A protein surface that mixes long, charged side chains with exposed hydrophobic ones poses an awkward problem: a binder must cover the greasy parts without burying a charge that has no partner. The tRNA-binding domain of methionine--tRNA ligase from Xanthomonas axonopodis pv. citri offers such a site, with arginine and lysine lying among proline, methionine, phenylalanine and isoleucine.

The target sequence is: DFAKLDLRIGKVLACEFVEGSDKLLRFELDAGELGTRQIFSGIRASYREPETLVGRSVVFIANLAPRKMRFGISEGMILSAGFDGGALALLDADSGAQPGMPVR

The starting binder is an antibody Fv: VH: EVQLVESGGGLVQPGGSLRLSCAASGFTFSKYAMNWVRQAPGKGLEWVGEILRGTTRYTTHYAESVKGRFTISRDDSKNSLYLQMNSLKTEDTAVYYCARDIYTYNPNSSDYNQEGPWGQGTTVTVSS VL: DIVMTQTPLSLSVTPGQPASISCKSSQSLLYLDVIDQLNWVLQKPGQSPQRLIYEASYRLSGVPDRFSGSGSGTDFTLKISRVEAEDVGVYYCMQDYSGETFGQGTKLEIK

This is the structural model for those sequences.
């Protein structure tokens, strides 16, 4: 089942609050050969200064069906860790990670 | 005037193939995801599948009833959407509509609530 | 597949009176705890379908304000505050959370 998810490294090009939502951040990721990916994530409560995320490498699922909504298309899911009801933490990548690199 | 015009329907035997076309005019075709929806005689609407736009790499998704048999494609230079239907079955008999997605992804939020046009449909009959 | 169930399947309404149509999904349509991916579509007699409501409660441009959508998660309602003759047709709910799935349709007629 893990092999059915296409996990990739994405480098954060932009991250901003979503107008009209108090729960969402909008990410723009450099996903290497996959191009630029826009992804919405419900982690705003844990990352209240989204500009500080620019330049970080994150792990995301690249092969989900895109989700169309009034804020835009979400082209994947950024992975985060957390206990139920607790703060969420993004997964960092080692200094050797590059945009679009497969995660196995 | 925003328009979608389907063509290519007809009578075909089970196991046969048809290719439907949808010609778009009056809007910037390349900015929209597109859908195929069908309606069997006397029945309700059934989604067939979608194709996204170039910025999302023209990704396609299909209803389980047609997966593996139908292929959606588009040619943005010709403002055209296509449905290649293979291994047709009698249950594929329907009027086939193309439909534009409602979201424009414009930073002006009023644009994302605009009406999406549907074509008038083209009839496919699969019968021995 | 997500199954969409509409009730009633048929309505006969006196002009000027309200109408209400229920739609239930087999799983929650609430994306990221923010967006209900539920739509209402009308097909008037002899016409192509047209979308009325998206994201459970947002009217598309040109849709009269007598149409309102409500609900969240698995239970949704379309209301017409005062039915007019032009409102006759078949109403479908449709999820776009995972692919798209239509309900069976509700035929609205005038008494």
């Amino acid at each position: 089942d893990f092999a059915k998810l296409d996990l990739r490294i994405g480098k954060v090009l932009a991250c901003e609050f979503v107008e009209g939502s108090d729960k969402l951040l909008r990410f723009e990721l450099d996903a290497g050969e996959l191009g630029t990916r826009q992804i919405f994530s419900g982690i705003r409560a844990s990352y209240r200064e989204p500009e500080t995320l620019v330049g970080r490498s994150v792990v995301f699922i690249a092969n989900l069906a895109p989700r169309k909504m009034r804020f835009g298309i979400s082209e994947g899911m950024i992975l985060s860790a957390g206990f139920d009801g607790g703060a969420l933490a993004l997964l960092d990548a080692d200094s050797g990670a590059q945009p679009g690199m497969p995660v196995r | 005037e925003v328009q979608l015009v389907e063509s290519g329907g007809g009578l075909v035997q089970p196991g046969g193939s048809l290719r439907l076309s949808c010609a778009a005019s009056g809007f910037t075709f390349s900015k929209y995801a597109m859908n195929w929806v069908r309606q069997a005689p006397g029945k309700g609407l059934e989604w067939v599948g979608e194709i996204l736009r170039g910025t999302t790499r023209y990704t396609t998704h299909y209803a389980e009833s047609v997966k593996g048999r139908f292929t959606i494609s588009r040619d943005d230079s010709k403002n055209s959407l296509y449905l290649q239907m293979n291994s047709l079955k009698t249950e594929d008999t329907a009027v086939y509509y193309c439909a534009r997605d409602i979201y424009t992804y414009n930073p002006n939020s009023s644009d994302y609530n605009q009406e999406g046009p549907w074509g008038q449909g083209t009839t496919v009959t699969v019968s021995s | 597949d997500i199954v969409m169930t509409q009730t009633p399947l048929s309505l006969s309404v006196t002009p000027g009176q309200p109408a209400s149509i229920s739609c239930k999904s087999s799983q929650s349509l609430l994306y990221l705890d923010v967006i209900d991916q539920l739509n209402w579509v009308l097909q008037k007699p002899g016409q192509s379908p047209q979308r009325l409501i998206y994201e459970a409660s947002y009217r598309l441009s040109g849709v009269p304000d007598r149409f309102s959508g409500s609900g969240s998660g698995t239970d949704f309602t379309l209301k017409i505050s005062r039915v007019e003759a032009e409102d006759v047709g078949v109403y479908y709910c449709m999820q776009d959370y995972s692919g798209e799935t239509f309900g069976q349709g509700t035929k609205l007629e005038i008494k």

Nothing here is measured; the structures and all effects on binding are computed. Numbering runs sequentially along each chain, not by an antibody scheme, and residues without a heavy-chain or light-chain label belong to the target.

At the start, heavy-chain E50 and D101 form salt bridges with target K68, light-chain E55 pairs with target R70, and CDR-L1 covers target L24, F40 and M69. Each trial edits the best design so far, called the template, and is compared with it.

The binder bearing light-chain Q37L is predicted to stick to the target better than the starting design. The CDR-L1 glutamine hydrogen-bonds to target R67 and the backbone of K68, whereas leucine simply rests against R67. An arginine has a hydrocarbon stem beneath its charge, and a nonpolar neighbour may suit it better than a polar group that must shed water to bind. This variant becomes the template.

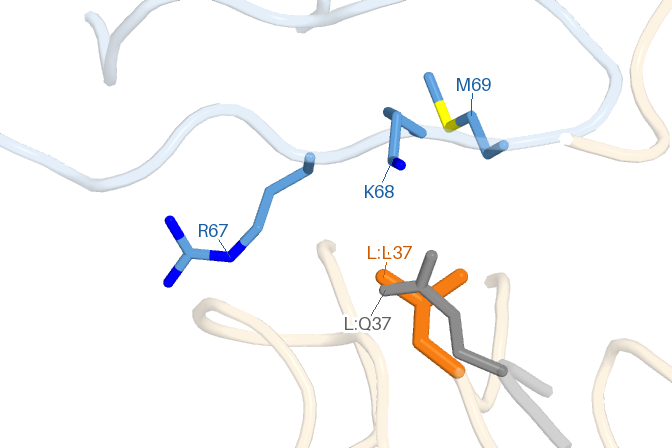
Light-chain Q37L beside target R67, K68 and M69, with the old side chain gray, the new one orange and target residues blue. Each close-up shows one of several predicted models, with close polar atoms joined by dashes; the text goes by what most predictions agree on, which may be fewer bonds.

All told, the variant with heavy-chain N106W and light-chain Y31W is expected to bind more weakly. In CDR-H3, an asparagine that only grazes target R70 becomes a tryptophan reaching E16, V18, R26, Q38 and F40. The CDR-L1 tryptophan adds contact with target L24 and F40 but lacks the tyrosine's hydrogen bond to S74, and the binder shifts position. More contact need not help, though neither edit can be blamed alone.

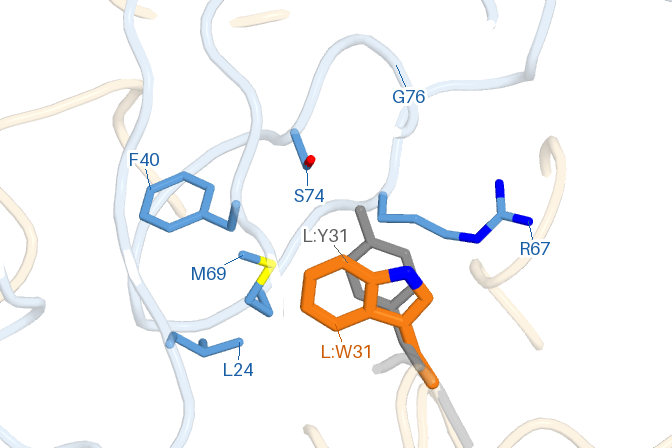
Light-chain Y31W among target L24, F40, R67, M69 and S74.

Heavy-chain R57Y reads as a probable loss in predicted affinity. This CDR-H2 arginine forms a salt bridge with target E75 and hydrogen-bonds to the T36 backbone, but sits near the positive charge of R37. Tyrosine bonds to the L34 backbone instead. On this template, relief from repulsion apparently does not repay what is given up.

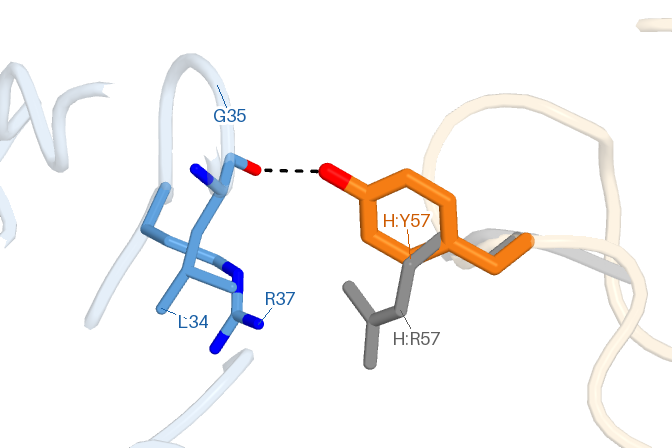
Heavy-chain R57Y near target L34, G35 and R37, with the old binder laid onto the new pose.

After light-chain L32V, the modelled binder holds on about as tightly as the template does. The CDR-L1 leucine lies against target L24 and F40, which the shorter valine only brushes. Close packing here seems dispensable, or is offset by new hydrogen bonds elsewhere. A tie leaves the template unchanged.

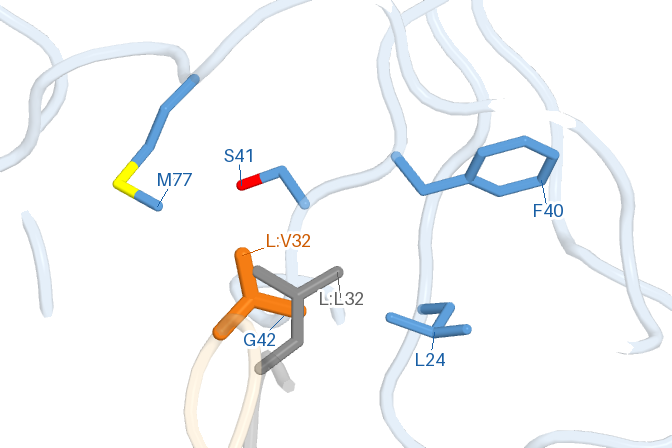
Light-chain L32V facing target L24, F40, G42 and M77.

With heavy-chain L52W, predicted affinity goes down. The tryptophan keeps this CDR-H2 position against target P66 and I73 and adds K68, but nearby heavy-chain T56 loses contact with target I73 and E75. The rigid, bulky ring may be accommodated at its neighbours' expense.

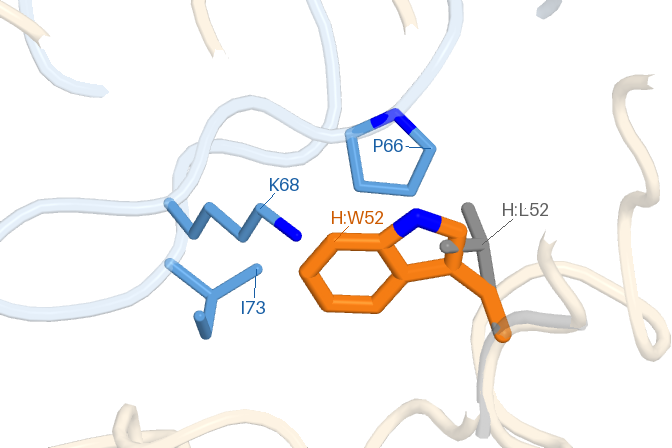
Heavy-chain L52W beside target P66, K68 and I73, with the old binder superimposed on the new pose.

The binder bearing heavy-chain Y112F is predicted to stick about as well as the template. Removing the hydroxyl from this CDR-H3 ring costs a hydrogen bond to the target R70 backbone, while the phenylalanine lies along R70, F71 and G72 in a shifted pose. The wider packing plausibly balances the lost bond.

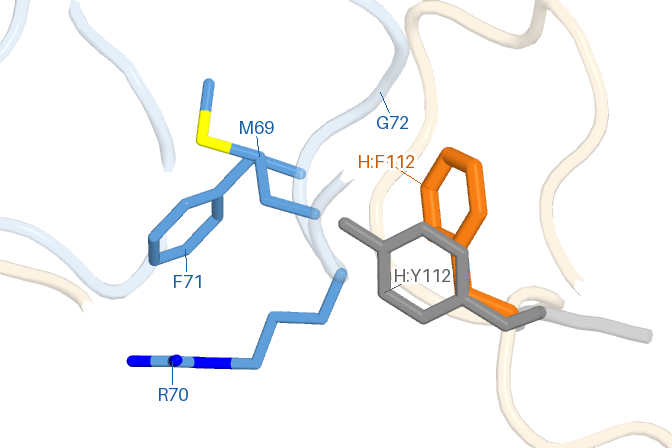
Heavy-chain Y112F beside target R70, F71 and G72, with the old binder overlaid on the new pose.

Overall, the heavy-chain N108E variant is expected to bind much as the template does. The CDR-H3 asparagine scarcely reaches target E19, and glutamate puts a like charge near it. The lack of a clear penalty suggests an exposed edge where water screens the repulsion.

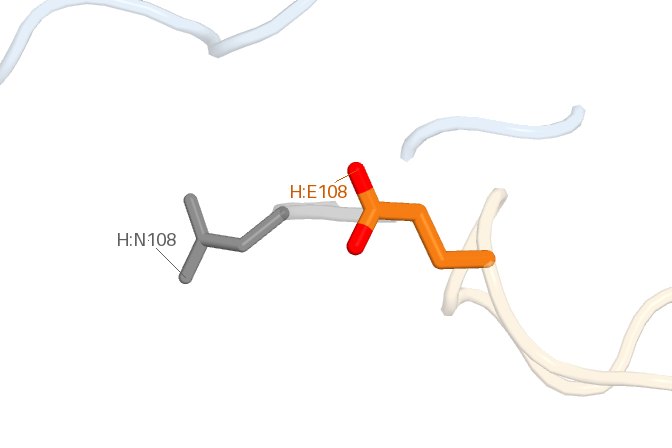
Heavy-chain N108E, with the old binder laid onto the new pose and no target residue close enough to draw.

Combining heavy-chain N106Y, N108S and Y112E with light-chain Y97F probably makes no real difference to computed affinity. The new tyrosine hydrogen-bonds to target E16 and meets R26, Q38 and F40. The serine and glutamate find no lasting partner, so the hold of heavy-chain Y112 on target R70 disappears. In CDR-L3, phenylalanine preserves the contacts with target R67. Gains and losses may cancel.

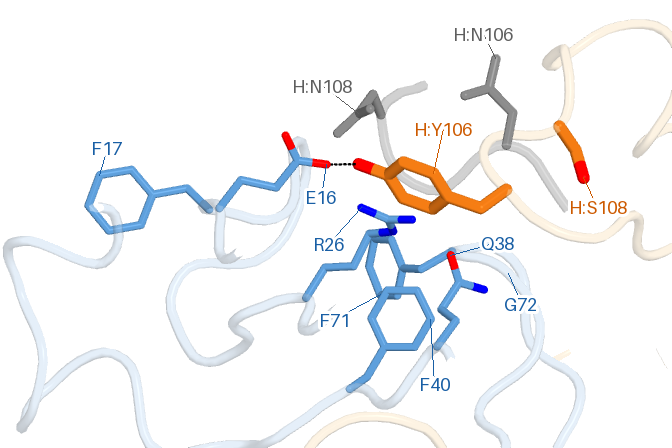
Heavy-chain N106Y and N108S with target E16, R26, Q38 and F40, the old binder superimposed on the new pose.

After heavy-chain P107S and light-chain Y31H, the binder is predicted to hold on more loosely. In CDR-H3, serine replaces the proline's glancing contacts with a hydrogen bond to the target R70 backbone. Histidine stays against target R67 and bonds to it, but gives up the tyrosine's contacts with M69 and S74. The smaller ring is one plausible cause, and a loop made floppier without proline is another.

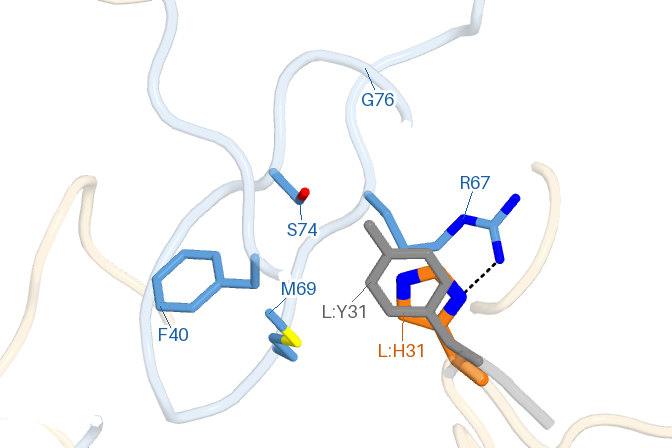
Light-chain Y31H near target R67, M69 and S74.

With light-chain Y31S alone, predicted affinity falls steeply. The tyrosine spans target R67, M69 and S74 and hydrogen-bonds to S74, whereas serine hardly reaches R67 and M69. Heavy-chain D101 and Y103 also lose their packing against target K68. A hydroxyl on a short side chain is apparently no substitute for a ring that helps seat the surrounding interface.

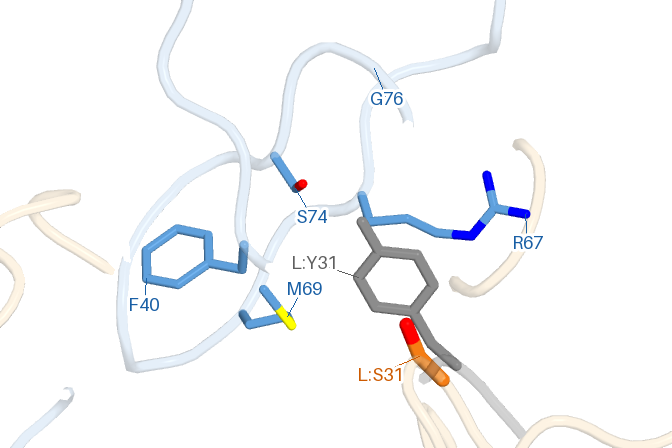
Light-chain Y31S with target F40, R67, M69 and S74.

The binder bearing heavy-chain Y103L, Y105P and N108D plus light-chain Y97L is predicted to stick less well than the template. Heavy-chain Y103 lies across target K68, M69 and R70, but its replacement meets only I73. Proline abandons the contacts of heavy-chain Y105 with target G72 and I73, and the aspartate has no steady partner. The light-chain leucine still engages target R67. Stripping rings from CDR-H3 may explain the loss and the accompanying shift in pose, but no edit is isolated.

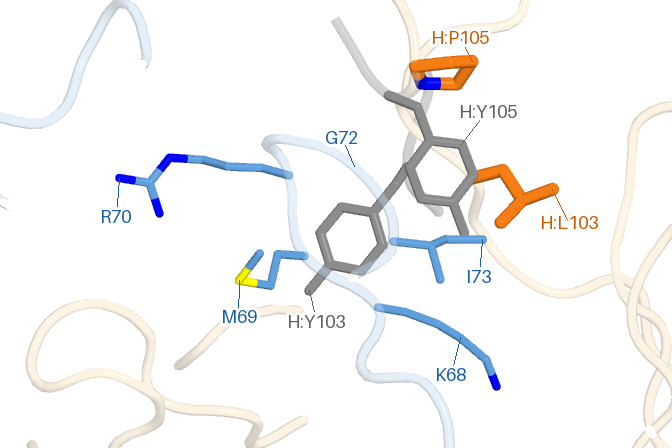
Heavy-chain Y103L and Y105P beside target K68, M69, R70, G72 and I73.

On balance, the variant with heavy-chain Y103W and Y112I has about the same predicted affinity as the template. Tryptophan retains target M69 and R70 while releasing K68, and isoleucine only skims R70, without the former backbone hydrogen bond. These contacts do not explain the tie, though they suggest that another aromatic can stand in for heavy-chain Y103.

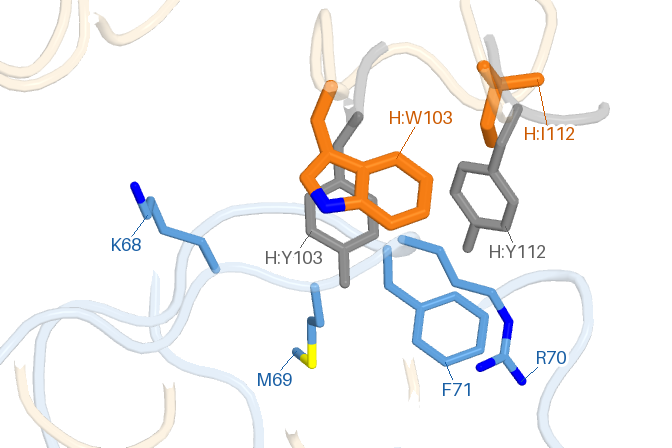
Heavy-chain Y103W and Y112I around target K68, M69, R70 and F71.

Heavy-chain N108D with light-chain Y97F reads as a likely loss in computed affinity. The aspartate gives up only a faint contact with target E19, and the phenylalanine keeps the packing and backbone hydrogen bond to R67. The contacts at the edited positions offer no clear explanation.

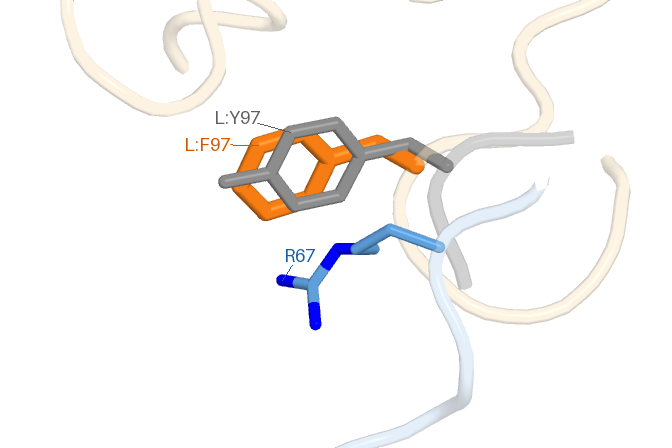
Light-chain Y97F against target R67.

After heavy-chain G54L and light-chain I35V, the binder is expected to hold on more tightly, and it becomes the template. Neither glycine nor leucine at this CDR-H2 position makes steady contact, and the CDR-L1 valine touches target M69 and F71 as isoleucine does. Elsewhere, heavy-chain Y105 gains a backbone hydrogen bond to target Q38 and contact with E75, while leaving G72. The benefit may come indirectly through loop shape, and neither edit can claim it alone.

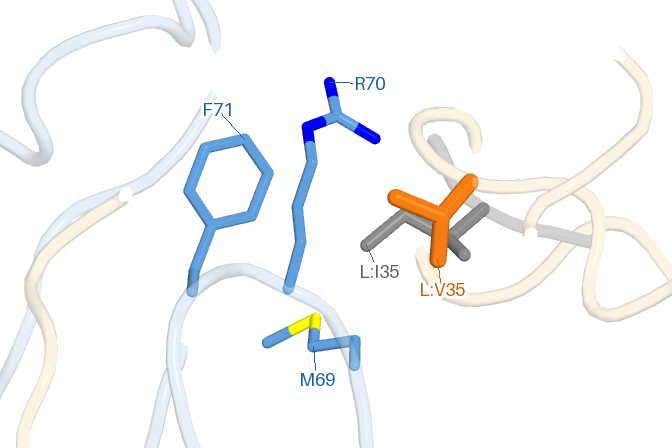
Light-chain I35V beside target M69, R70 and F71.

With heavy-chain R57Y, N108S, S109D and Q114Y, predicted affinity stays roughly flat. The CDR-H2 tyrosine again trades the salt bridge to target E75, and the repulsion from R37, for a bond to the L34 backbone. In CDR-H3, the serine and aspartate remain off the target and the new tyrosine just brushes R70. Little here explains why the earlier cost of heavy-chain R57Y does not recur.

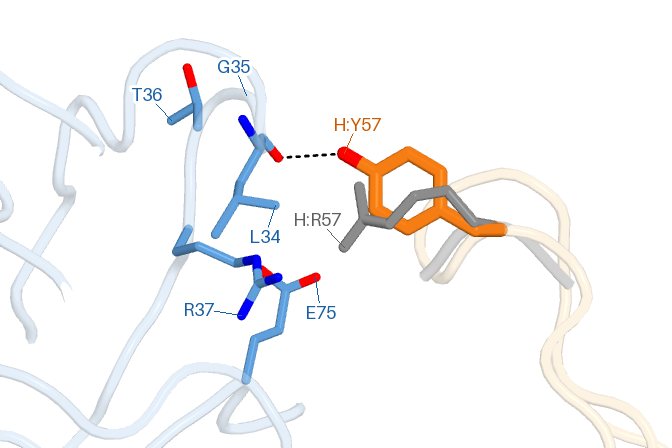
Heavy-chain R57Y near target L34, T36, R37 and E75.

The binder bearing heavy-chain R57Y, T104V, Q114Y and E115Q is predicted to stick worse than the template. The CDR-H2 tyrosine bonds to and leans on target L34, without the salt bridge to E75. In CDR-H3, valine is as marginal a contact as threonine, and the other edited residues stay clear of the target. Neighbouring heavy-chain Y105, however, loses its bond to target Q38 and its packing with I73 and E75, moving toward R26 and F40. That displacement may account for the decline.

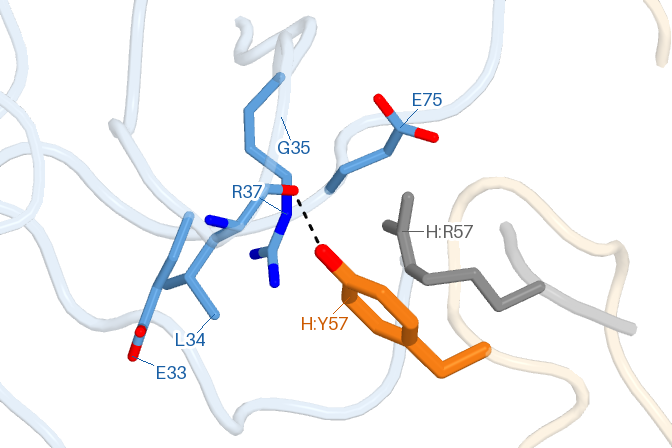
Heavy-chain R57Y with target E33, L34, R37 and E75.

All told, the variant with heavy-chain L52M, R57Y and Y58I and light-chain D36N is predicted to bind slightly more strongly, and it becomes the template. Methionine keeps target P66 and extends to K68, perhaps fitting by its flexibility where tryptophan fares poorly. The tyrosine only grazes target R37, P66 and E75, and the isoleucine and asparagine, like their predecessors, make no steady contact. Meanwhile, heavy-chain L54 settles onto target P66 and I73, and heavy-chain T59 onto target P66. A snugger CDR-H2 could explain the small gain, which belongs to the edits as a group.

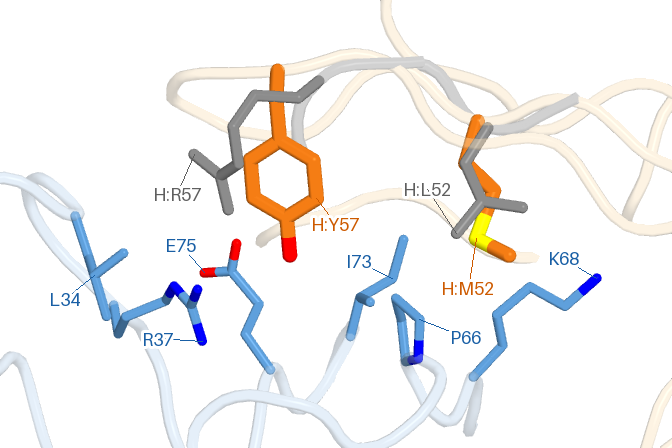
Heavy-chain R57Y and L52M with target R37, P66, K68, I73 and E75.

Heavy-chain N108S with light-chain Y97F probably lowers predicted affinity, so the template stands. The serine is out of contact, as is the asparagine it replaces, and phenylalanine engages target R67 as tyrosine does. Heavy-chain T59 leaves target P66, but other CDR-H2 contacts form, and the cause remains unclear.

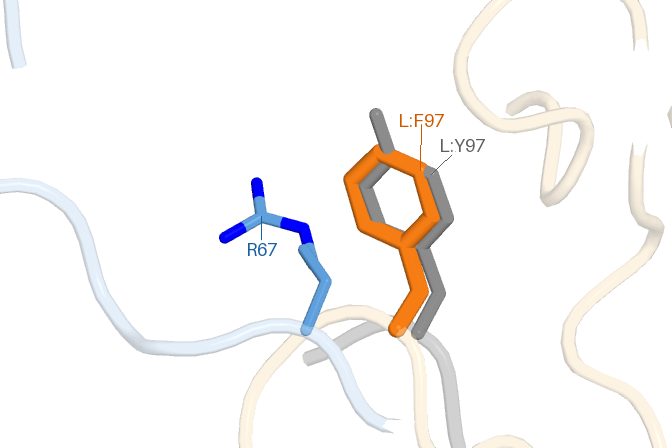
Light-chain Y97F next to target R67.

The best design overall carries light-chain Q37L, I35V and D36N with heavy-chain L52M, G54L, R57Y and Y58I. It is predicted to bind far better than the start, with a confidently modelled interface.

Its sequence is: VH: EVQLVESGGGLVQPGGSLRLSCAASGFTFSKYAMNWVRQAPGKGLEWVGEIMRLTTYITTHYAESVKGRFTISRDDSKNSLYLQMNSLKTEDTAVYYCARDIYTYNPNSSDYNQEGPWGQGTTVTVSS VL: DIVMTQTPLSLSVTPGQPASISCKSSQSLLYLDVVNLLNWVLQKPGQSPQRLIYEASYRLSGVPDRFSGSGSGTDFTLKISRVEAEDVGVYYCMQDYSGETFGQGTKLEIK

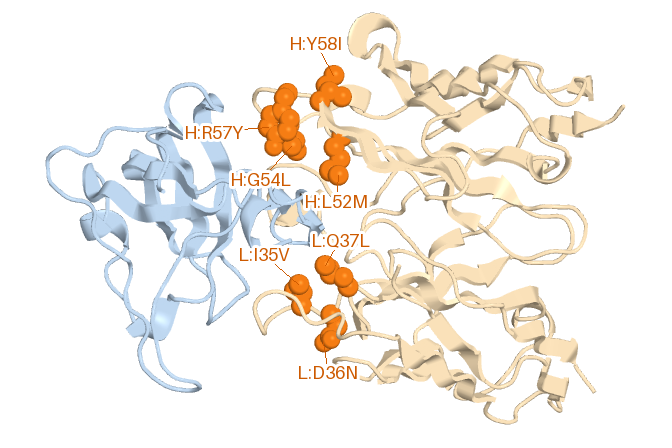
The whole final complex, with the target pale blue, the binder pale orange and side chains that differ from the start as orange spheres.

The predictions favor a binder that treats the target stretch from P66 to S74 as both charged and hydrophobic. Acidic heavy-chain E50 and D101 pair with target K68, and light-chain E55 with target R70, although no trial edits them. The clearest preferences are light-chain Y31, spanning target R67, M69 and S74, and leucine over glutamine at light-chain position 37. Aromatics appear useful at heavy-chain positions 103 and 105, the latter seated by target Q38, I73 and E75. Around target P66, flexible nonpolar side chains such as heavy-chain M52 and L54 fit, though the evidence comes from combined edits.

Light-chain position 32 and heavy-chain position 112 tolerate some change, while the effect of heavy-chain R57Y varies with its context. The predictions discourage tryptophan at heavy-chain position 52 and, less certainly, replacing light-chain Y97 or stripping the rings from heavy-chain Y103 and Y105. Above all, they disfavor a small side chain in place of light-chain Y31.